Editing an antibody Fv against a putative transcriptional regulator from Desulfosporosinus

Target sequence: MLCHNKTLGQQIAQTRKKRQLSQAQLAAITGMNPKFLSNIEAGHKARIRIYTLARLAAGLGVSIDELAGQL

Starting heavy (HC) and light (LC) variable domains, each numbered sequentially: VH: QVQLQESGPGLVEPSGTLSLTCAVSGGSINSIYIWTWVRQTPGTGLEWIGEILLLRFTYYNPSLKSRVTISVDKSKNQFSLKLSSVIAADTAAYYCARIHDGPEPTEYWGQGTLVTVSS VL: DIQMTQSPSSLSASVGDRVSITCRASQNISNNLNWYQQKPGKAPKLLINAASTLQSGVPSRVSGSGSGTDFTLTISSLQSEDFATYYCQQSKSYPLTFGQGTKVEIK

A model of the two together, with the target as the first chain:
Amino acid sequence: MLCHNKTLGQQIAQTRKKRQLSQAQLAAITGMNPKFLSNIEAGHKARIRIYTLARLAAGLGVSIDELAGQL
Amino acid sequence: QVQLQESGPGLVEPSGTLSLTCAVSGGSINSIYIWTWVRQTPGTGLEWIGEILLLRFTYYNPSLKSRVTISVDKSKNQFSLKLSSVIAADTAAYYCARIHDGPEPTEYWGQGTLVTVSS
Amino acid sequence: DIQMTQSPSSLSASVGDRVSITCRASQNISNNLNWYQQKPGKAPKLLINAASTLQSGVPSRVSGSGSGTDFTLTISSLQSEDFATYYCQQSKSYPLTFGQGTKVEIK
């Protein structure tokens, strides 16, 4: 990862863990491929699409703004 | 309709700080867009500098190491680039851009501004 | 970093010619490939996203193809307004990277 501060992927992973969900469980909730979710959290996917973020936020029970702002 | 315009000093002394502002008109800075800086050196082509996602998550080209900062001022409807400790190789045309990655992706680019680092 | 190798560096062609520009990625980028056109003194303009999807307002003589590591931009019947430099750019992984460009000169 090329960023020295917390990435969006790391923020998604933190939010998922606070909800006590595995990557597999969140992938199932959102209808995503678990490998795709793993790549997102690891920061291997540049410019995560807004539709993808919306699906993740919904699966986590938060808004996109909450997902972006949670520590 | 949306327009982006870069501004800032065109000449910077070596080891100084390059500081540019991108003013957005015809639309607002918001979190659904990606706010990006790209530069182009004479003869070498285009280089992505960095961008900000969700008005919060910054990503920078490691070739610029920790010399780069991108920031947003929503109240002025502007976003900015600072590049510290400049060298001759930082002489370039600098562009700002708004990127939307929806079903029909769109990009709006500024006209670009030349910045020369005196050797 | 993902290197984007573009060829040729320049080409000269006449109006009406079919021209092709290739772009090779150092790693599999699936279809995460954009093509840009840049005219002197102007900002780059996005022509094609996702390897083959034409942007609104781009003439149908422009097309893109490829997936994985090998990509091609084709202009089927070159027009005088197609004089420009063309760049590919990968959007799979940070840092985003561009090819070095292909200058298309019209005779």

All structures and effects below come from computer prediction rather than measurement, and real binding may differ.

1. What does HC S31R/L53F do to the starting design? Prediction: The pair is expected to help. In CDR-H1, HC S31 only grazes target D65, whereas the longer, positive arginine forms a salt bridge with it. In CDR-H2, HC L53 skims target L8 and R47, while phenylalanine settles against the hydrophobic target residues L8, I50 and L53. HC I32 also gains contact with target I50. Either edit could account for the gain, and both enter the baseline, the best design so far.

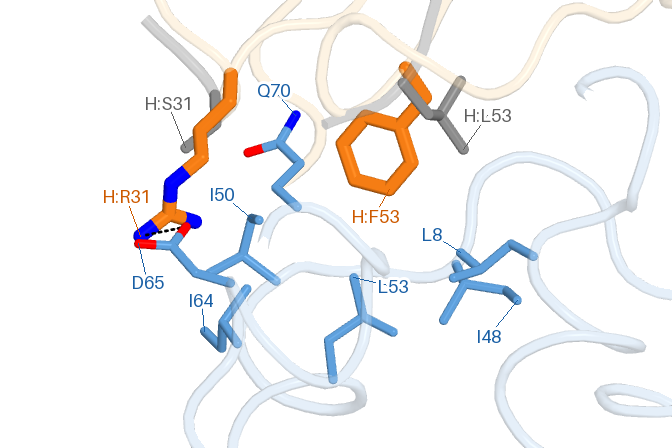
HC S31R/L53F near target L8, I50, L53 and D65, with old side chains gray, new ones orange and target residues blue. Only one of the repeated predictions is pictured each time, with dashes for its possible hydrogen bonds; the text counts only contacts that most of the models share.

2. How does HC I99F, in CDR-H3, compare with the baseline? Prediction: It is expected to make little difference. Isoleucine and phenylalanine both rest against R47 in a target loop. The ring finds no new partner, which suggests that extra bulk is tolerated here but adds little. The baseline keeps HC I99.

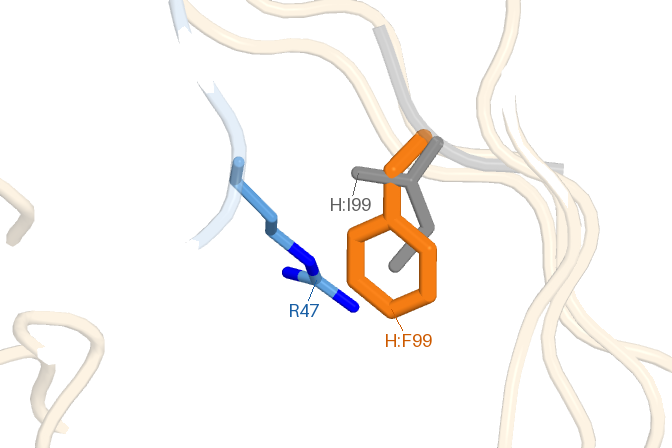
HC I99F beside target R47.

3. What is the effect of HC Y59L/G102S? Prediction: These edits are expected to hurt. HC Y59, in CDR-H2, lightly touches target L8, and the smaller leucine has no lasting contact. At HC 102, in CDR-H3, serine merely brushes target R49, as glycine does. HC F53 also loses target I50. Thinner hydrophobic packing may be the cause, though the two edits cannot be separated. Neither is kept.

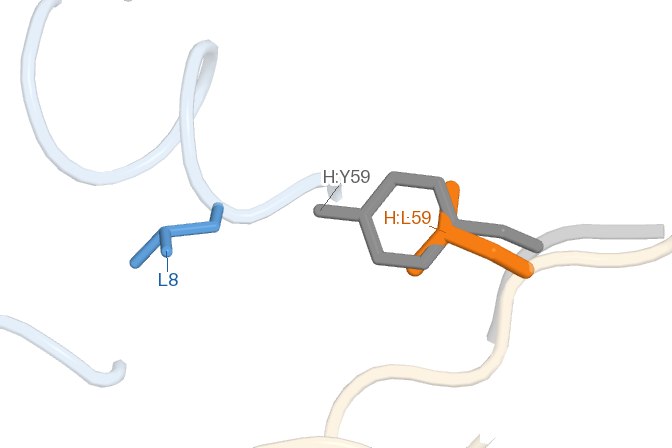
HC Y59L with target L8.

4. How does the design fare with HC L54Y/F57L? Prediction: It is expected to be hurt badly. In the baseline, HC L54 lies against target L8 and L53 and hydrogen-bonds through its backbone to target Q70, while HC F57 covers target T7, L8, Q11 and A68. The edited Fv cannot be placed reliably, so its contacts are unknown. Enlarging one CDR-H2 side chain while shrinking another may spoil their shared fit around target L8. The baseline stands.

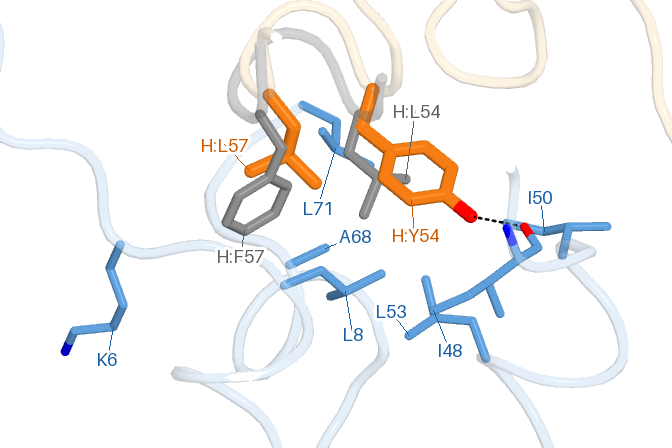
HC L54Y/F57L among target residues including L8, L53 and A68.

5. What about HC L54K alone? Prediction: Lysine is expected to hurt. It contacts target A68 but gives up leucine's packing with target L8 and L53 and the backbone hydrogen bond to target Q70. HC I32 and F53 both lose target I50. A charged side chain probably suits this nonpolar helical surface poorly, and HC L54 stays.

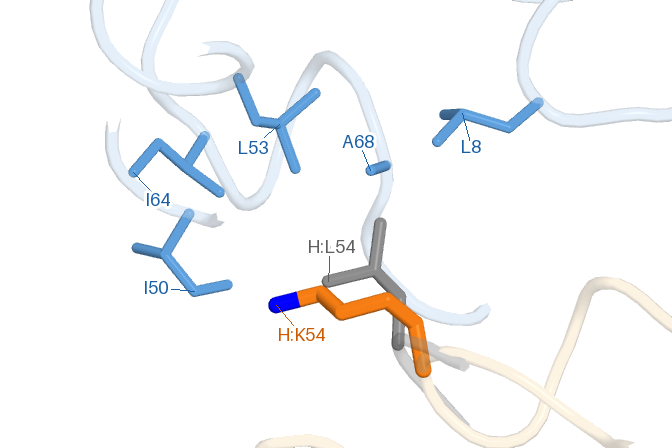
HC L54K with target L8, I50, L53, I64 and A68.

6. What happens with HC R56E, in CDR-H2? Prediction: The charge reversal is expected to hurt. Arginine hydrogen-bonds to the backbone of target G69, just beyond a helix, while glutamate only skims target A68 and Q70. HC I32 loses target I50 too. Arginine's reach and ability to donate hydrogen bonds plausibly suit exposed backbone carbonyls, which glutamate cannot satisfy. The edit is dropped.

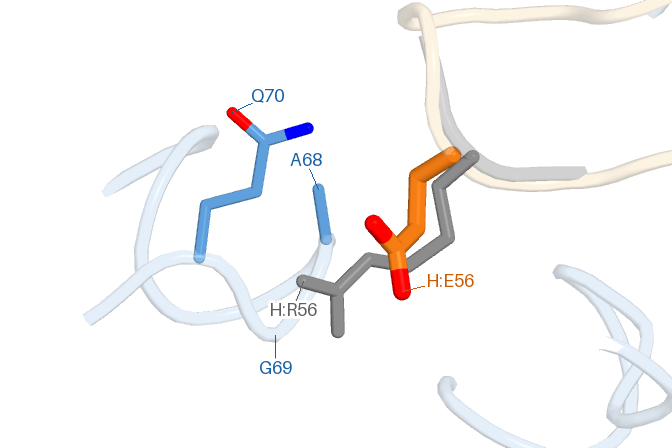
HC R56E near target A68, G69 and Q70.

7. What follows from HC T36D/Y59F? Prediction: Together they are expected to hurt. HC T36, in CDR-H1, hardly meets target R47, and aspartate makes a salt bridge with it. However, phenylalanine at HC 59 lacks tyrosine's light touch on target L8, HC L54 loses that same residue, and HC F53 loses target I50. The new charge pair apparently does not offset the lost packing, though neither edit is tested alone. The baseline is unchanged.

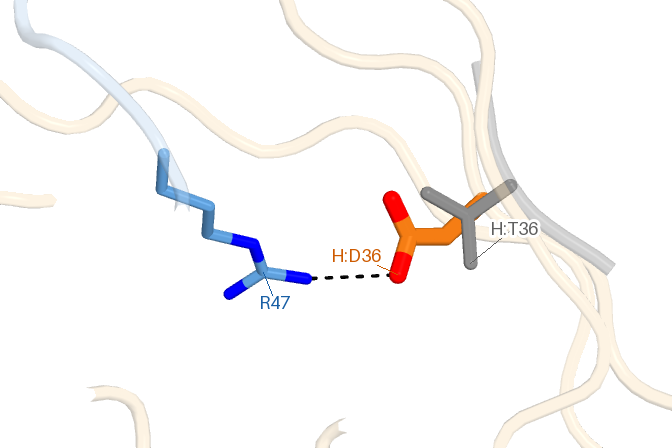
HC T36D beside target R47.

8. How does HC R56G compare? Prediction: Removing the side chain is expected to hurt. The hydrogen bond to the target G69 backbone disappears, and glycine only brushes target H4 and L71. Elsewhere, HC R31 picks up target L71 and HC F53 picks up target R47 and I48, but HC I32 and F53 lose target I50. Since glycine and glutamate both fall short, arginine itself seems to contribute, and it is retained.

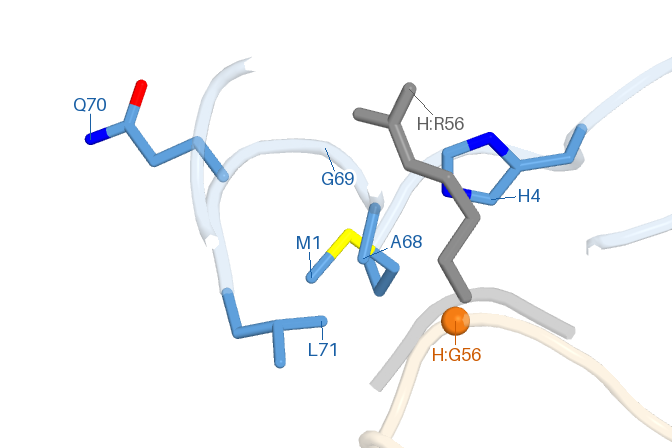
HC R56G with target H4, A68, G69, Q70 and L71.

9. What does HC Y59W/G102I do? Prediction: This combination is expected to help. Tryptophan's broad ring packs against target L8, which tyrosine only grazes. Isoleucine trades glycine's faint contact with target R49 for packing on target I50. Its neighbor HC D101 now lies against target R49 and I50 and hydrogen-bonds to the I50 backbone. These gains seem to outweigh HC I32 losing target I50 and HC L54 losing target L8. Both edits join the baseline, with their separate shares unknown.

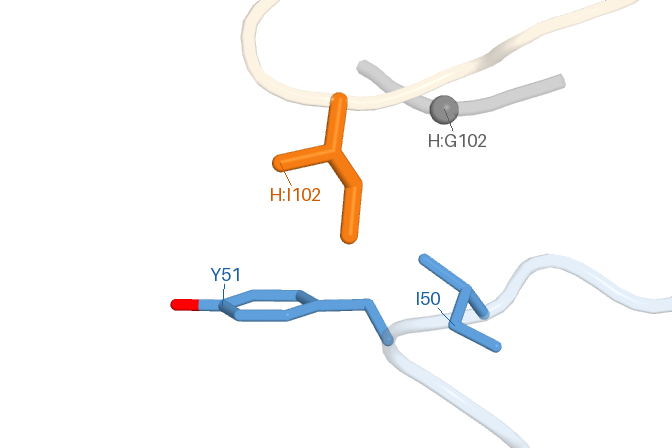
HC G102I with target I50 and Y51, the old binder laid onto the new pose.

10. What is the effect of HC D101M, in CDR-H3? Prediction: It is expected to be roughly neutral. Aspartate packs against target R49 and I50, forms a salt bridge with R49 and hydrogen-bonds to the I50 backbone. Methionine lacks the salt bridge, but lies along target R47 and R49 and makes a backbone-to-backbone hydrogen bond with I50. HC I102 swaps its packing on target I50 for a backbone hydrogen bond to R49. The salt bridge therefore looks replaceable. HC D101 remains.

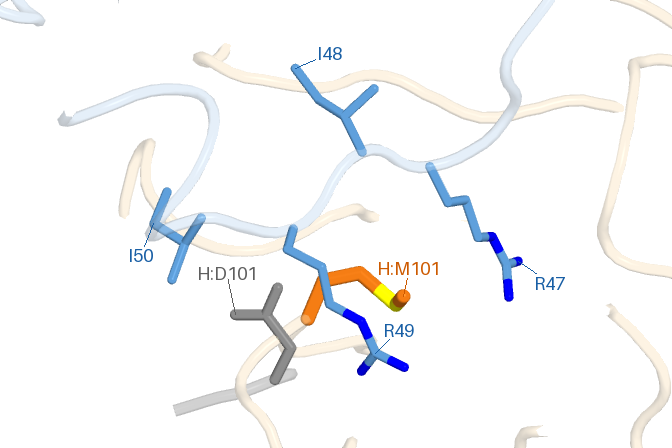
HC D101M along target R47, I48, R49 and I50.

11. How does HC F57Y/D101I fare? Prediction: The two edits are expected to hurt considerably. Tyrosine keeps phenylalanine's contacts with target T7, L8 and A68 and adds a hydrogen bond to the A68 backbone, but loses Q11. Isoleucine at HC 101 packs against target R47 and R49, without aspartate's salt bridge or its hydrogen bond to I50. HC L54 regains target L8, while HC F53 loses target L53 and HC I102 loses target I50. Methionine preserves a hydrogen bond to I50, so its absence may matter here, though tyrosine could also be responsible. Neither edit is adopted.

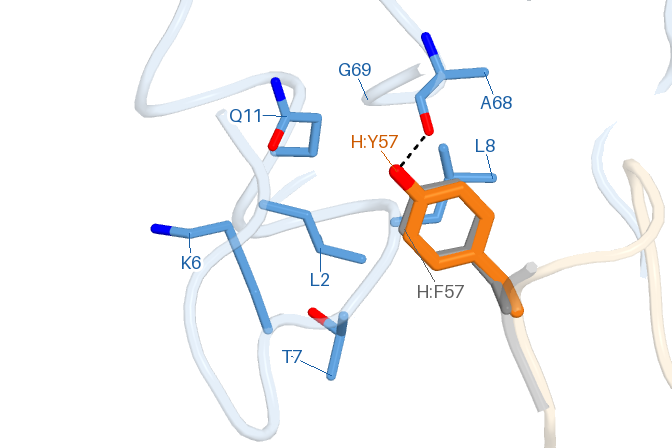
HC F57Y with target T7, L8, Q11 and A68.

12. What happens with HC F53Y/R56Q? Prediction: A large drop is expected. Tyrosine at HC 53 keeps target L8 but exchanges target I50 and L53 for I48, hydrogen-bonding to its backbone. In the current baseline, HC R56 packs on target A68 and hydrogen-bonds to its backbone; glutamine keeps that bond but packs against, and bonds to, target Q70. HC L54 loses target A68, HC W59 loses target L8, and HC D101 loses its hydrogen bond to target I50. The new polar contacts seem a poor trade for these losses. The baseline holds.

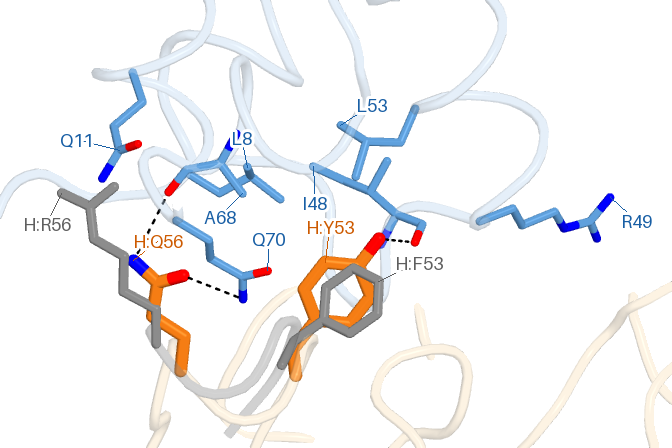
HC F53Y/R56Q with target L8, I48, L53, A68 and Q70.

13. What about HC F57L/I102F? Prediction: This design is expected to suffer greatly. Leucine only skims target L8 and A68, where phenylalanine covers T7, L8, Q11 and A68. At HC 102, phenylalanine has no stable partner in place of isoleucine's target I50. HC D101 loses its packing and hydrogen bond with target I50, and HC L54 shifts from target A68 to I64. New contacts from HC I32 to target I50 and LC Y94 to target R47 evidently do not compensate. Shape probably matters as well as hydrophobicity, and both edits are discarded.

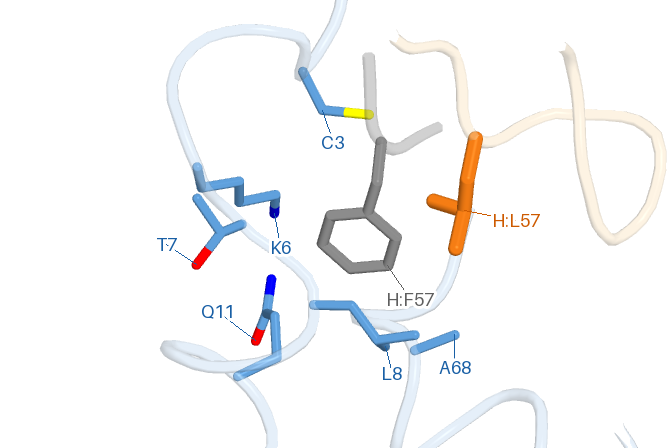
HC F57L with target T7, L8, Q11 and A68.

14. What does HC E51Q, in CDR-H2, do? Prediction: It is expected to hurt severely. Glutamate packs against target R47 and forms a salt bridge with it. With glutamine, which is nearly the same shape but uncharged, no dependable arrangement of the complex emerges. This single edit points to the charge pair as an anchor, and HC E51 stays.

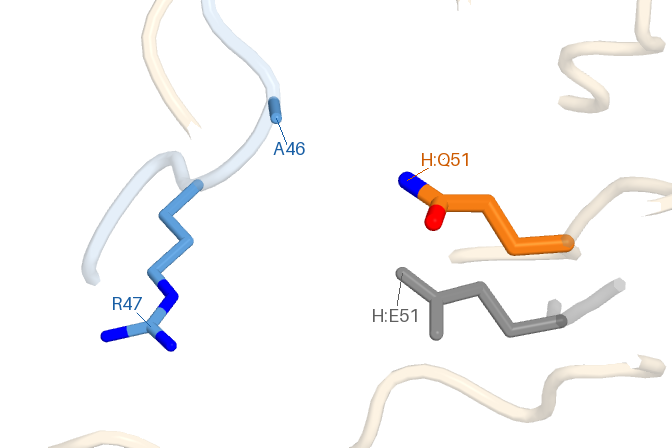
HC E51Q beside target A46 and R47.

15. How does HC I32L, in CDR-H1, compare? Prediction: Leucine is expected to help. Isoleucine has no lasting target contact in this baseline, and leucine only brushes target I50 and I64, while HC D101 loses its salt bridge with target R49. The contacts do not explain the gain. HC L32 is carried into the baseline.

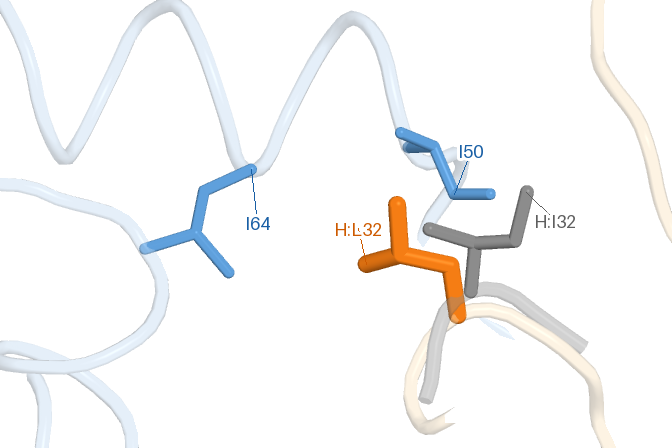
HC I32L near target I50 and I64.

16. What is the effect of HC D101E? Prediction: The edit is expected to hurt a great deal. Glutamate keeps aspartate's packing on target R49 but loses both the packing and the backbone hydrogen bond with target I50. HC R31 also stops packing on target D65, and HC F53 on target L8. Charge is unchanged, so geometry is the likelier cause: aspartate and methionine both allow a hydrogen bond to target I50, whereas the isoleucine and glutamate designs lack it. HC D101 is kept.

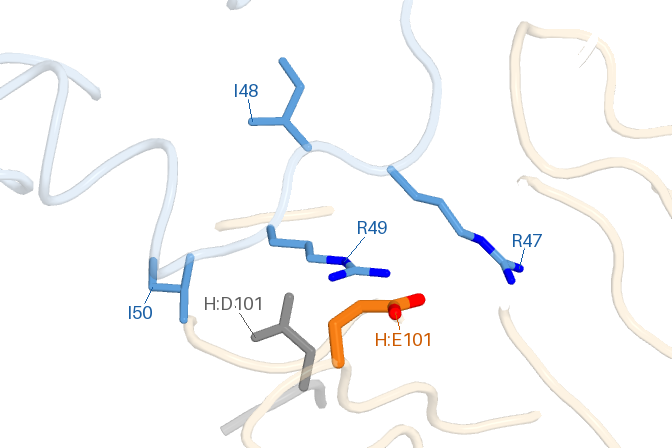
HC D101E along target R47, I48, R49 and I50.

The best overall is design 15, which carries HC S31R/I32L/L53F/Y59W/G102I and is predicted to be far better than the start, with a confidently modelled interface.

Final sequence: VH: QVQLQESGPGLVEPSGTLSLTCAVSGGSINRLYIWTWVRQTPGTGLEWIGEIFLLRFTWYNPSLKSRVTISVDKSKNQFSLKLSSVIAADTAAYYCARIHDIPEPTEYWGQGTLVTVSS VL: DIQMTQSPSSLSASVGDRVSITCRASQNISNNLNWYQQKPGKAPKLLINAASTLQSGVPSRVSGSGSGTDFTLTISSLQSEDFATYYCQQSKSYPLTFGQGTKVEIK

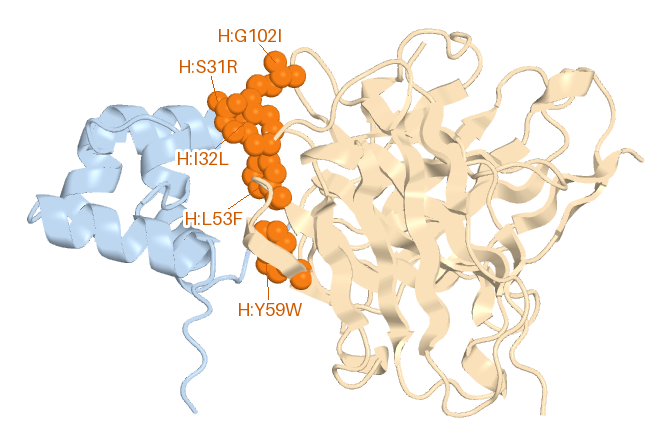
The whole final complex, with the target pale blue, the binder pale orange and side chains that differ from the start as orange spheres.

What does this target want from a binder? The predictions favor a negative charge at HC 51 to pair with target R47, surrounded by nonpolar HC I34, HC I99 and LC L96. The unedited LC K92 and Y94 hydrogen-bond to the backbone of the same target loop. Across target L8, L53 and A68, they favor well-fitted hydrophobic side chains: HC F53, L54, F57 and W59. Arginine suits HC 56, by the target A68 backbone, and HC 31, opposite target D65. Near target I50, they favor leucine at HC 32, isoleucine at HC 102, and aspartate or methionine at HC 101, preserving a hydrogen bond to the target backbone. Support for the choices at HC 31, 53, 57, 59 and 102 comes only from paired edits.

The predictions argue against neutralizing HC E51, putting lysine at HC 54, replacing HC R56 or lengthening HC D101 to glutamate. They also disfavor designs that gain a hydrogen bond or salt bridge at the cost of packing around target L8 and I50.